Scientist: The target is a putative secreted protein from hard ticks (Ixodidae), or possibly one domain of it, and the binder is a nanobody.

Target: MRRQRLSLHLLLLNFLTEHLDGEVQKCKELLPDLSGKKDKVAAVGLRYGLRCAREVDPDISIPDIRERRCKTNDPQDFPRKFYQCWNRLLDTDELLTRVGFSGEELESFRAAAKCVNNVIEKTFDEQ

Starting nanobody: QVQLQESGGGLVQAGGSLRLSCAASGSLSSGTVLDWDRQAPGKQRELVATIYDVEFIIYADSVKGRFTISRDNAKNTVYLQMNSLKPEDTAVYYCNADVYGAGPGFVDYWGQGTQVTVSS

A model of the two together, with the target as the first chain:
């Protein structure tokens, strides 16, 4: 419970960076400066994380999202589908603008998300 | 279809308190994410608070420690308790629900807004 609450506080742009190997860590360099913006990031992450997870598994719980987003052998292909959904939402939805990110920051998020998606796709193609 | 109706706005002196309510016409599932946003004249709408459940609550930095979001599932209502109000909190406050189960395209429902005016 307490550990989940701390993780959930930073849940969803940490989705882009936390649990894949060093190739994904390089994608963090494309993110905008997030100093002082953790709550905006968390708000986006909650909405997009839930939307994208429930596209794969409508009954998924938040603890399961955290576990499955990095599970390359997931039987429902969760990591790949999850990050593809994130890329789609960043291209089409206005939530980042609504929470106060600029258009330039939005382009940086898109670049970082595309970077992560490419790493994920390469990982799955090598299977 | 869900309709959201805000209430509880008004005029208050700086340092005072208000409690906003947002009542939903339909049942809100436990998977629904609820927000309070606000929009001051000439400014963009900004997120104030988000609630999914008692353990997943997020506040804008400008209101943290002063505002509290909560939900009462039995009444299909979300609340915003606003304490230590400042003139810069003056805005129209909007309730928003991101309804789970509407398929791949989640549907955002918005209320009509309630005016909060904080005089100095």
């Amino acid at each position: 419970m307490r550990r989940q609450r701390l993780s959930l506080h930073l849940l969803l742009l940490n989705f882009l960076t936390e649990h894949l190997d060093g190739e994904v860590q390089k994608c963090k360099e494309l993110l905008p400066d997030l100093s002082g913006k953790k709550d905006k990031v968390a708000a986006v992450g909650l909405r997009y994380g839930l939307r994208c997870a429930r596209e794969v598994d409508p009954d998924i719980s938040i603890p399961d999202i955290r576990e499955r987003r990095c599970k390359t052998n997931d039987p429902q292909d969760f990591p790949r589908k999850f990050y593809q959904c994130w890329n789609r939402l960043l291209d089409t939805d206005e939530l980042l603008t609504r929470v106060g990110f600029s258009g330039e920051e939005l382009e940086s998020f898109r670049a970082a998300a595309k970077c992560v998606n490419n790493v994920i796709e390469k990982t799955f193609d090598e299977q | 279809q869900v309709q959201l109706q805000e209430s509880g706005g008004g005029l208050v002196q700086a340092g005072g308190s208000l409690r906003l309510s947002c009542a939903a016409s339909g049942s809100l599932s436990s998977g629904t994410v609820l927000d309070w946003d606000r929009q001051a004249p000439g400014k963009q709408r900004e997120l104030v608070a988000t609630i999914y459940d008692v353990e997943f609550i997020i506040y804008a930095d400008s209101v943290k420690g002063r505002f509290t979001i909560s939900r009462d599932n039995a009444k299909n209502t979300v609340y915003l308790q606003m304490n230590s109000l400042k003139p810069e909190d003056t805005a129209v406050y909007y309730c928003n629900a991101d309804v789970y189960g509407a398929g791949p395209g989640f549907v955002d429902y918005w209320g009509q807004g309630t005016q909060v005016t904080v005089s100095s």

What is the site like?

Colleague: Mostly helical, with target arginines R47, R51, R54 and R98 beside nonpolar L46, L50 and I62. Numbering is sequential along each chain, not by antibody convention. All structures and binding outcomes here are computer predictions rather than measurements.

Scientist: Binder D35 forms salt bridges with target R47 and R98, and binder D98 with R47 and R51. How does binding shift, if at all, with D35N and D98L?

Colleague: Sharply downward, as predicted, and the mutant has no reliable placement. It probably leaves those arginines short of negative partners.

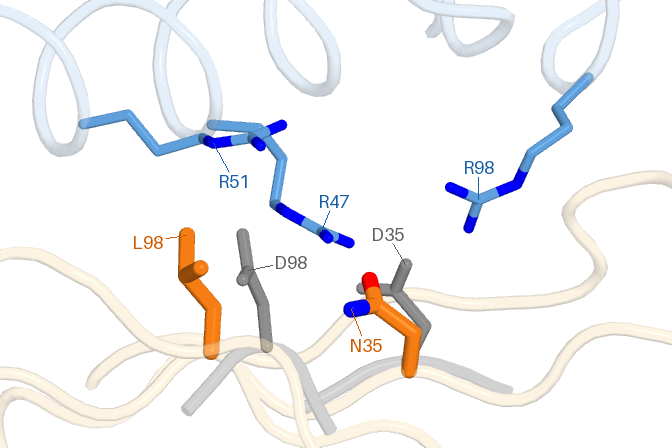
D35N and D98L near target R47, R51 and R98, with old side chains gray, new ones orange and target residues blue. In every panel, a dashed line is a polar contact in that particular model; the text counts only contacts that most of the models share.

Scientist: Binder T50 grazes target A43 and L46, while F106 rests against R51 and R54. Does T50Y with F106W gain or lose affinity?

Colleague: It loses a great deal of predicted affinity, with no convincing complex. Either larger side chain might crowd the interface.

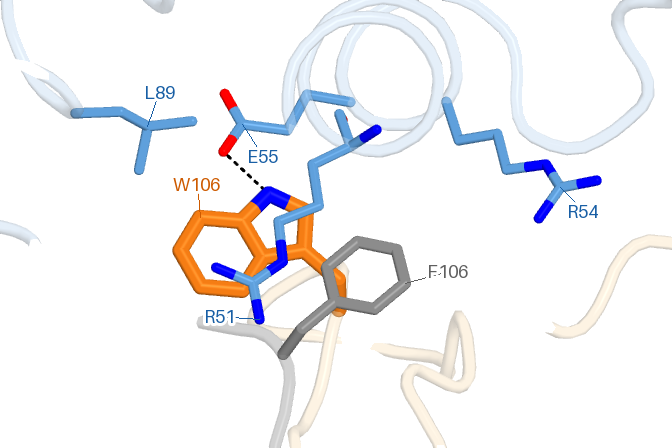
F106W near target R51, R54, E55 and L89.

Scientist: Binder I58 contacts target D39, A42 and A43; P104 has no lasting partner. If I order I58A with P104V, should it bind better or worse?

Colleague: Neither; it is predicted to be about the same, so the starting design remains the parent. A58 only brushes target D39, suggesting that isoleucine's bulk is dispensable.

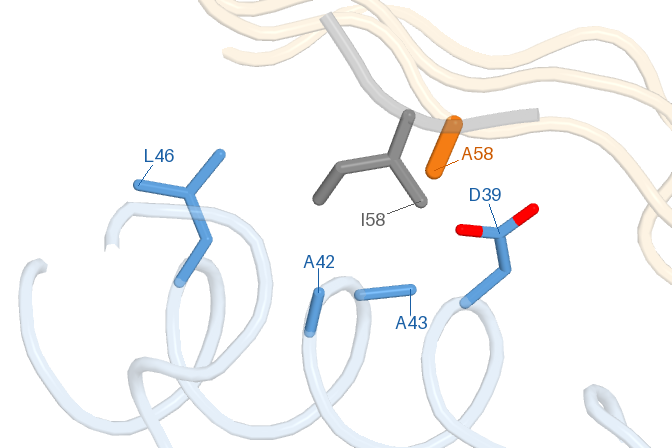
I58A near target D39, A42, A43 and L46.

Scientist: Binder D108 pairs with target R47 and R51, and D35 with R47 and R98. How do D35R and D108Y shift binding?

Colleague: Far downward in the prediction, with no dependable pose. Removing both acids and putting a positive charge among arginines likely trades attraction for repulsion.

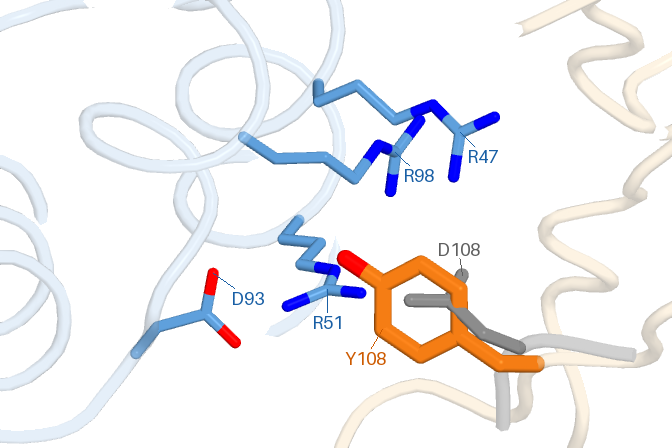
D108Y, overlaid on the parent's pose, near target R47, R51, D93 and R98.

Scientist: Binder Y52 lies against target L46, L50 and I62, and Y100 against R54 and P58. Does Y52R with Y100L gain or lose affinity?

Colleague: It is predicted to lose heavily, and its placement is uncertain. Arginine may suit that greasy patch poorly, though losing the ring at 100 could also matter.

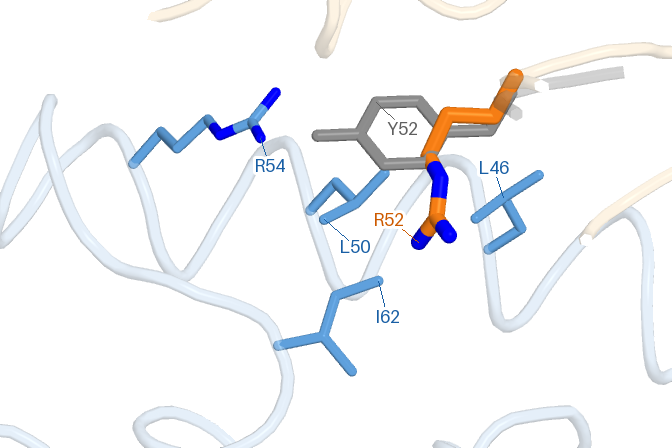
Y52R near target L46, L50, R54 and I62.

Scientist: D35E and D98Y replace acids bridging target R47, R51 and R98. Better or worse than the parent?

Colleague: Much worse; predicted binding drops and no clear pose emerges. Glutamate keeps its charge, so its extra length or the lost acid at binder position 98 may be responsible.

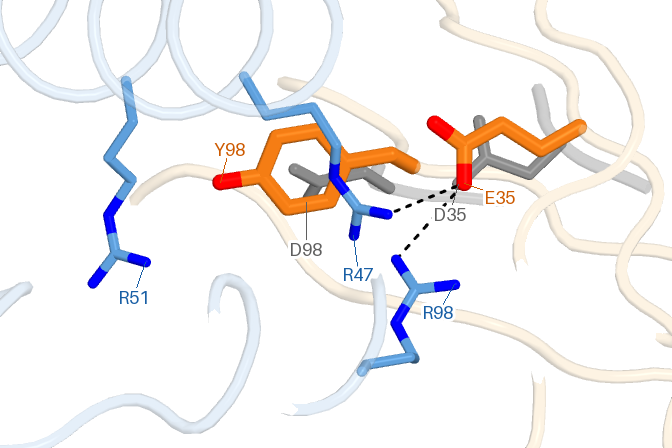
D35E and D98Y near target R47, R51 and R98.

Scientist: In CDR1, G31 hydrogen-bonds through its backbone to target R54; binder V54 has no stable contact. Does binding shift with G31D and V54E?

Colleague: It is predicted to shift upward, and this mutant becomes the parent. D31 leans on target R54 and forms a salt bridge with it, a plausible source of the gain. Binder E54 finds no partner, but its charge could help at a distance.

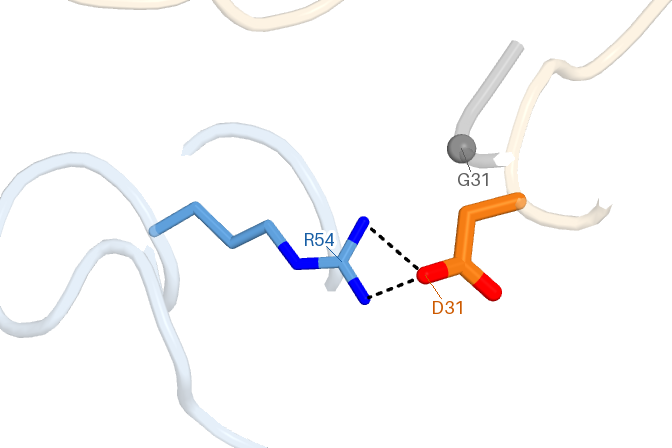
G31D beside target R54.

Scientist: D31P replaces that partner of target R54, and D53Y changes a residue without steady contacts. Is affinity gained or lost?

Colleague: Predicted affinity is lost. P31 hardly reaches target R54 and Y53 stays unengaged, so the missing salt bridge is the likeliest cause.

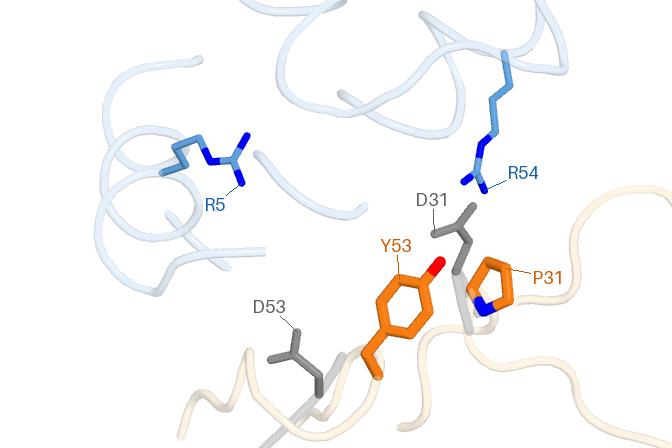
D31P and D53Y with target R5 and R54.

Scientist: In CDR3, P104 lacks a partner, while D108 bridges target R47 and R51 near the like-charged D93. Would P104R with D108E bind better or worse?

Colleague: Better; predicted binding improves, and both substitutions carry forward. E108 bridges target R47 and R98, still near D93, while R104 makes no lasting contact. Glutamate's reach may help, but the contacts don't settle why.

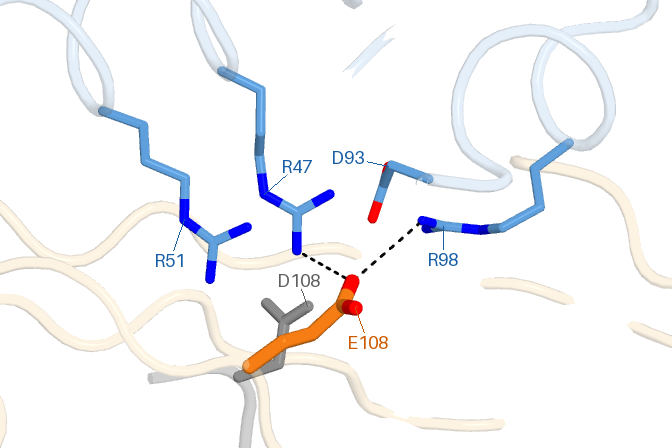
D108E near target R47, R51, D93 and R98.

Scientist: Binder E55 skims target R2, and binder D98 lies against R47 and bridges R51. Which way do E55Y and D98Y shift binding?

Colleague: Steeply downward, by prediction, without a trustworthy pose. As in the earlier D98 mutants, losing an acid between arginines is the probable cost.

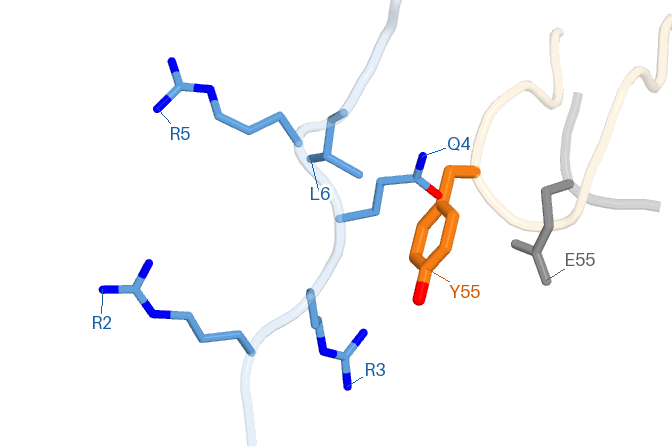
E55Y near target R2, R3, Q4, R5 and L6.

Scientist: Binder V33 touches target L46 and R47; Y100 touches R54 and hydrogen-bonds to the backbone of P58. Does V33I with Y100F gain or lose affinity?

Colleague: It gains predicted affinity and becomes the parent. I33 additionally reaches target L50, while F100 gives up the hydrogen bond and covers L50, R51 and R54. Binder F106 loses contact with L50 and R54, but the new nonpolar packing seems to outweigh that.

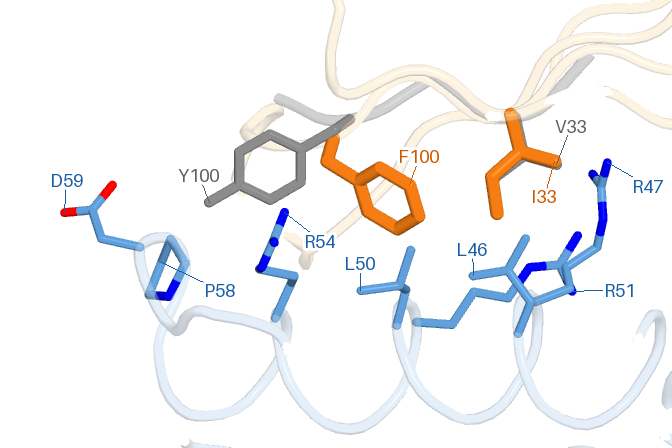
V33I and Y100F near target L46, R47, L50, R51, R54 and P58.

Scientist: Binder D35 still bridges target R47 and R98, and T50 now has no steady contact. Should I expect better or worse binding from D35E with T50N?

Colleague: Far worse, according to the prediction. Yet E35 keeps both bridges, and N50 just grazes target A43. Binder F56 loses target A42 and E108 switches from R51 to R47, but the contacts don't explain so large a drop.

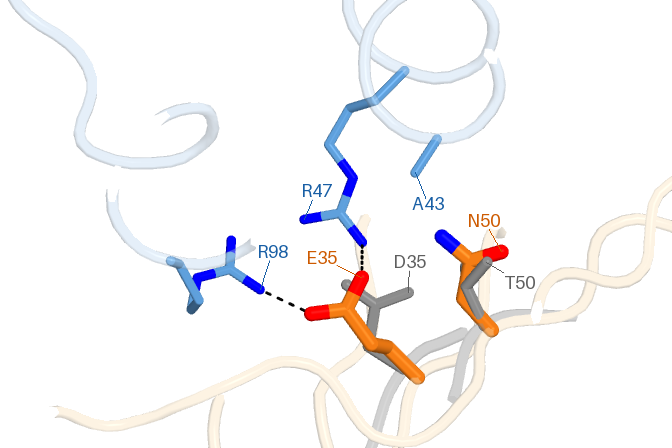
D35E and T50N near target A43, R47 and R98.

Scientist: Binder F56 sits against target A42 and L46, and F106 against R51. How does binding shift with F56H and F106H?

Colleague: Predicted binding hardly shifts, so the parent stays. H56 keeps target L46 and H106 keeps R51, suggesting that smaller, more polar rings suffice.

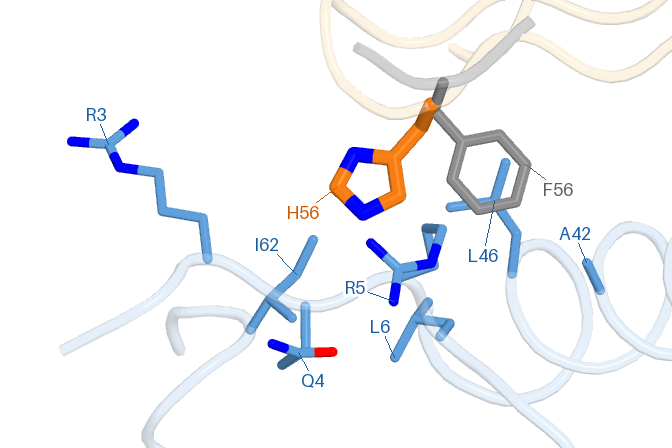
F56H near target A42, L46 and I62.

Scientist: Binder E55 brushes target R3, and I58 meets D39 and A42. Does E55L with I58Y gain or lose affinity?

Colleague: Neither; computed affinity is essentially unchanged, and the parent stays. L55 meets target M1, and Y58 lies along D39, K40 and A43, apparently with little net benefit.

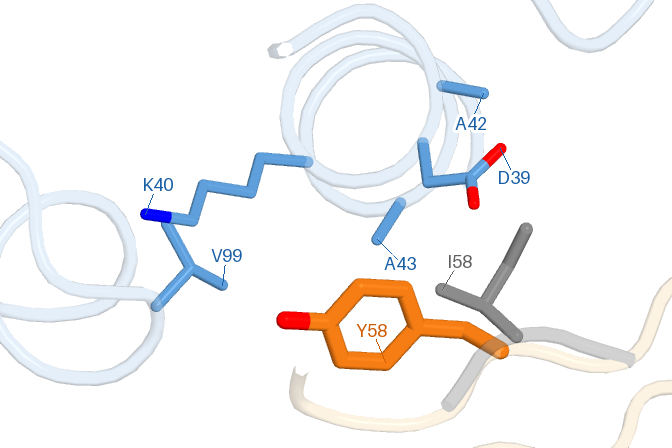
I58Y near target D39, K40, A42 and A43.

Scientist: Suppose I58Y comes with D35W, replacing the acid between target R47 and R98. Better or worse?

Colleague: Predicted binding is much worse. W35 rests on target R47 without either salt bridge, while Y58 contacts D39, A42 and A43. Since the previous mutant tolerates I58Y, D35W is the likely cause.

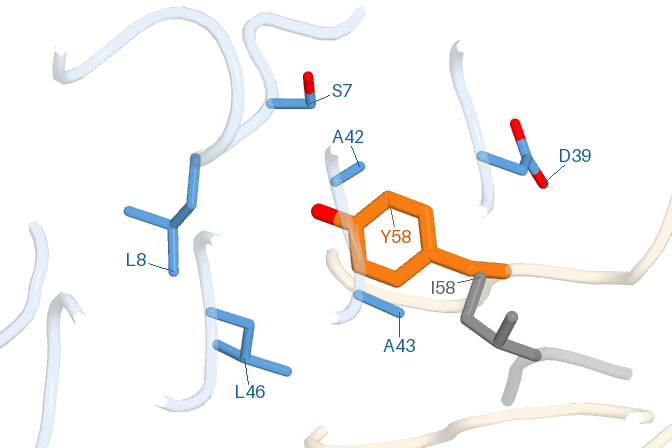
I58Y near target D39, A42, A43 and L46.

Scientist: Binder D31 bridges target R54, and I58 touches D39 and A42. How do D31S and I58Q shift binding?

Colleague: Strongly downward in the prediction. Q58 keeps those contacts, but S31 scarcely meets target R54. That points to the lost salt bridge, although glutamine may contribute.

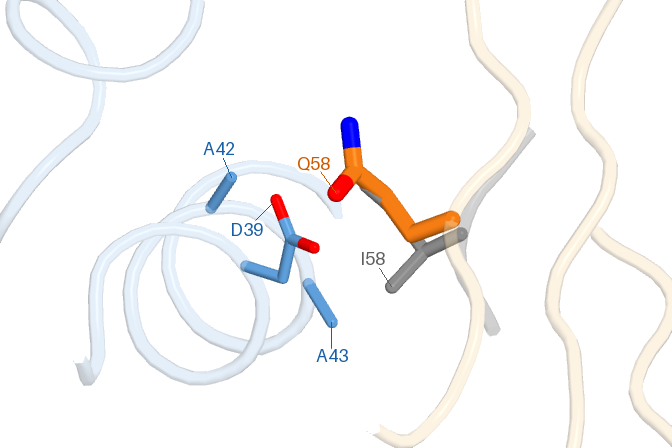
I58Q near target D39, A42 and A43.

Scientist: Which design comes out best overall?

Colleague: The one carrying G31D, V33I, V54E, Y100F, P104R and D108E. Its interface is confidently modelled, and it is predicted to bind far better than the start.

Final nanobody: QVQLQESGGGLVQAGGSLRLSCAASGSLSSDTILDWDRQAPGKQRELVATIYDEEFIIYADSVKGRFTISRDNAKNTVYLQMNSLKPEDTAVYYCNADVFGAGRGFVEYWGQGTQVTVSS

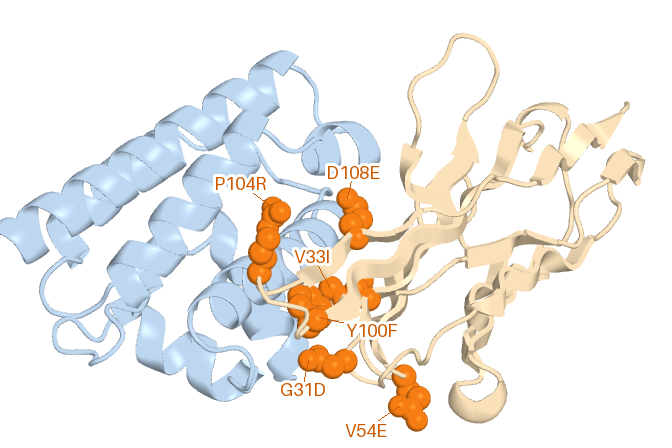
The final complex, with the target pale blue, the binder pale orange and side chains that differ from the start as orange spheres.

Scientist: So what does this target want from a binder?

Colleague: The predictions favor acids facing its arginines: binder D31 at target R54, D35 at R47 and R98, D37 at R98, D98 at R47 and R51, and E108 at R51. They also favor nonpolar and aromatic side chains around target L46 and L50, supplied by binder I33, Y52 and F100. Binder positions 56 and 106 appear to tolerate histidine, and 58 alanine or tyrosine.

The substitutions come in pairs, so individual roles remain inferences. Still, the predictions argue against removing the binder's acids at 31 or 98, putting arginine at 52, enlarging T50, or replacing D35, even with glutamate.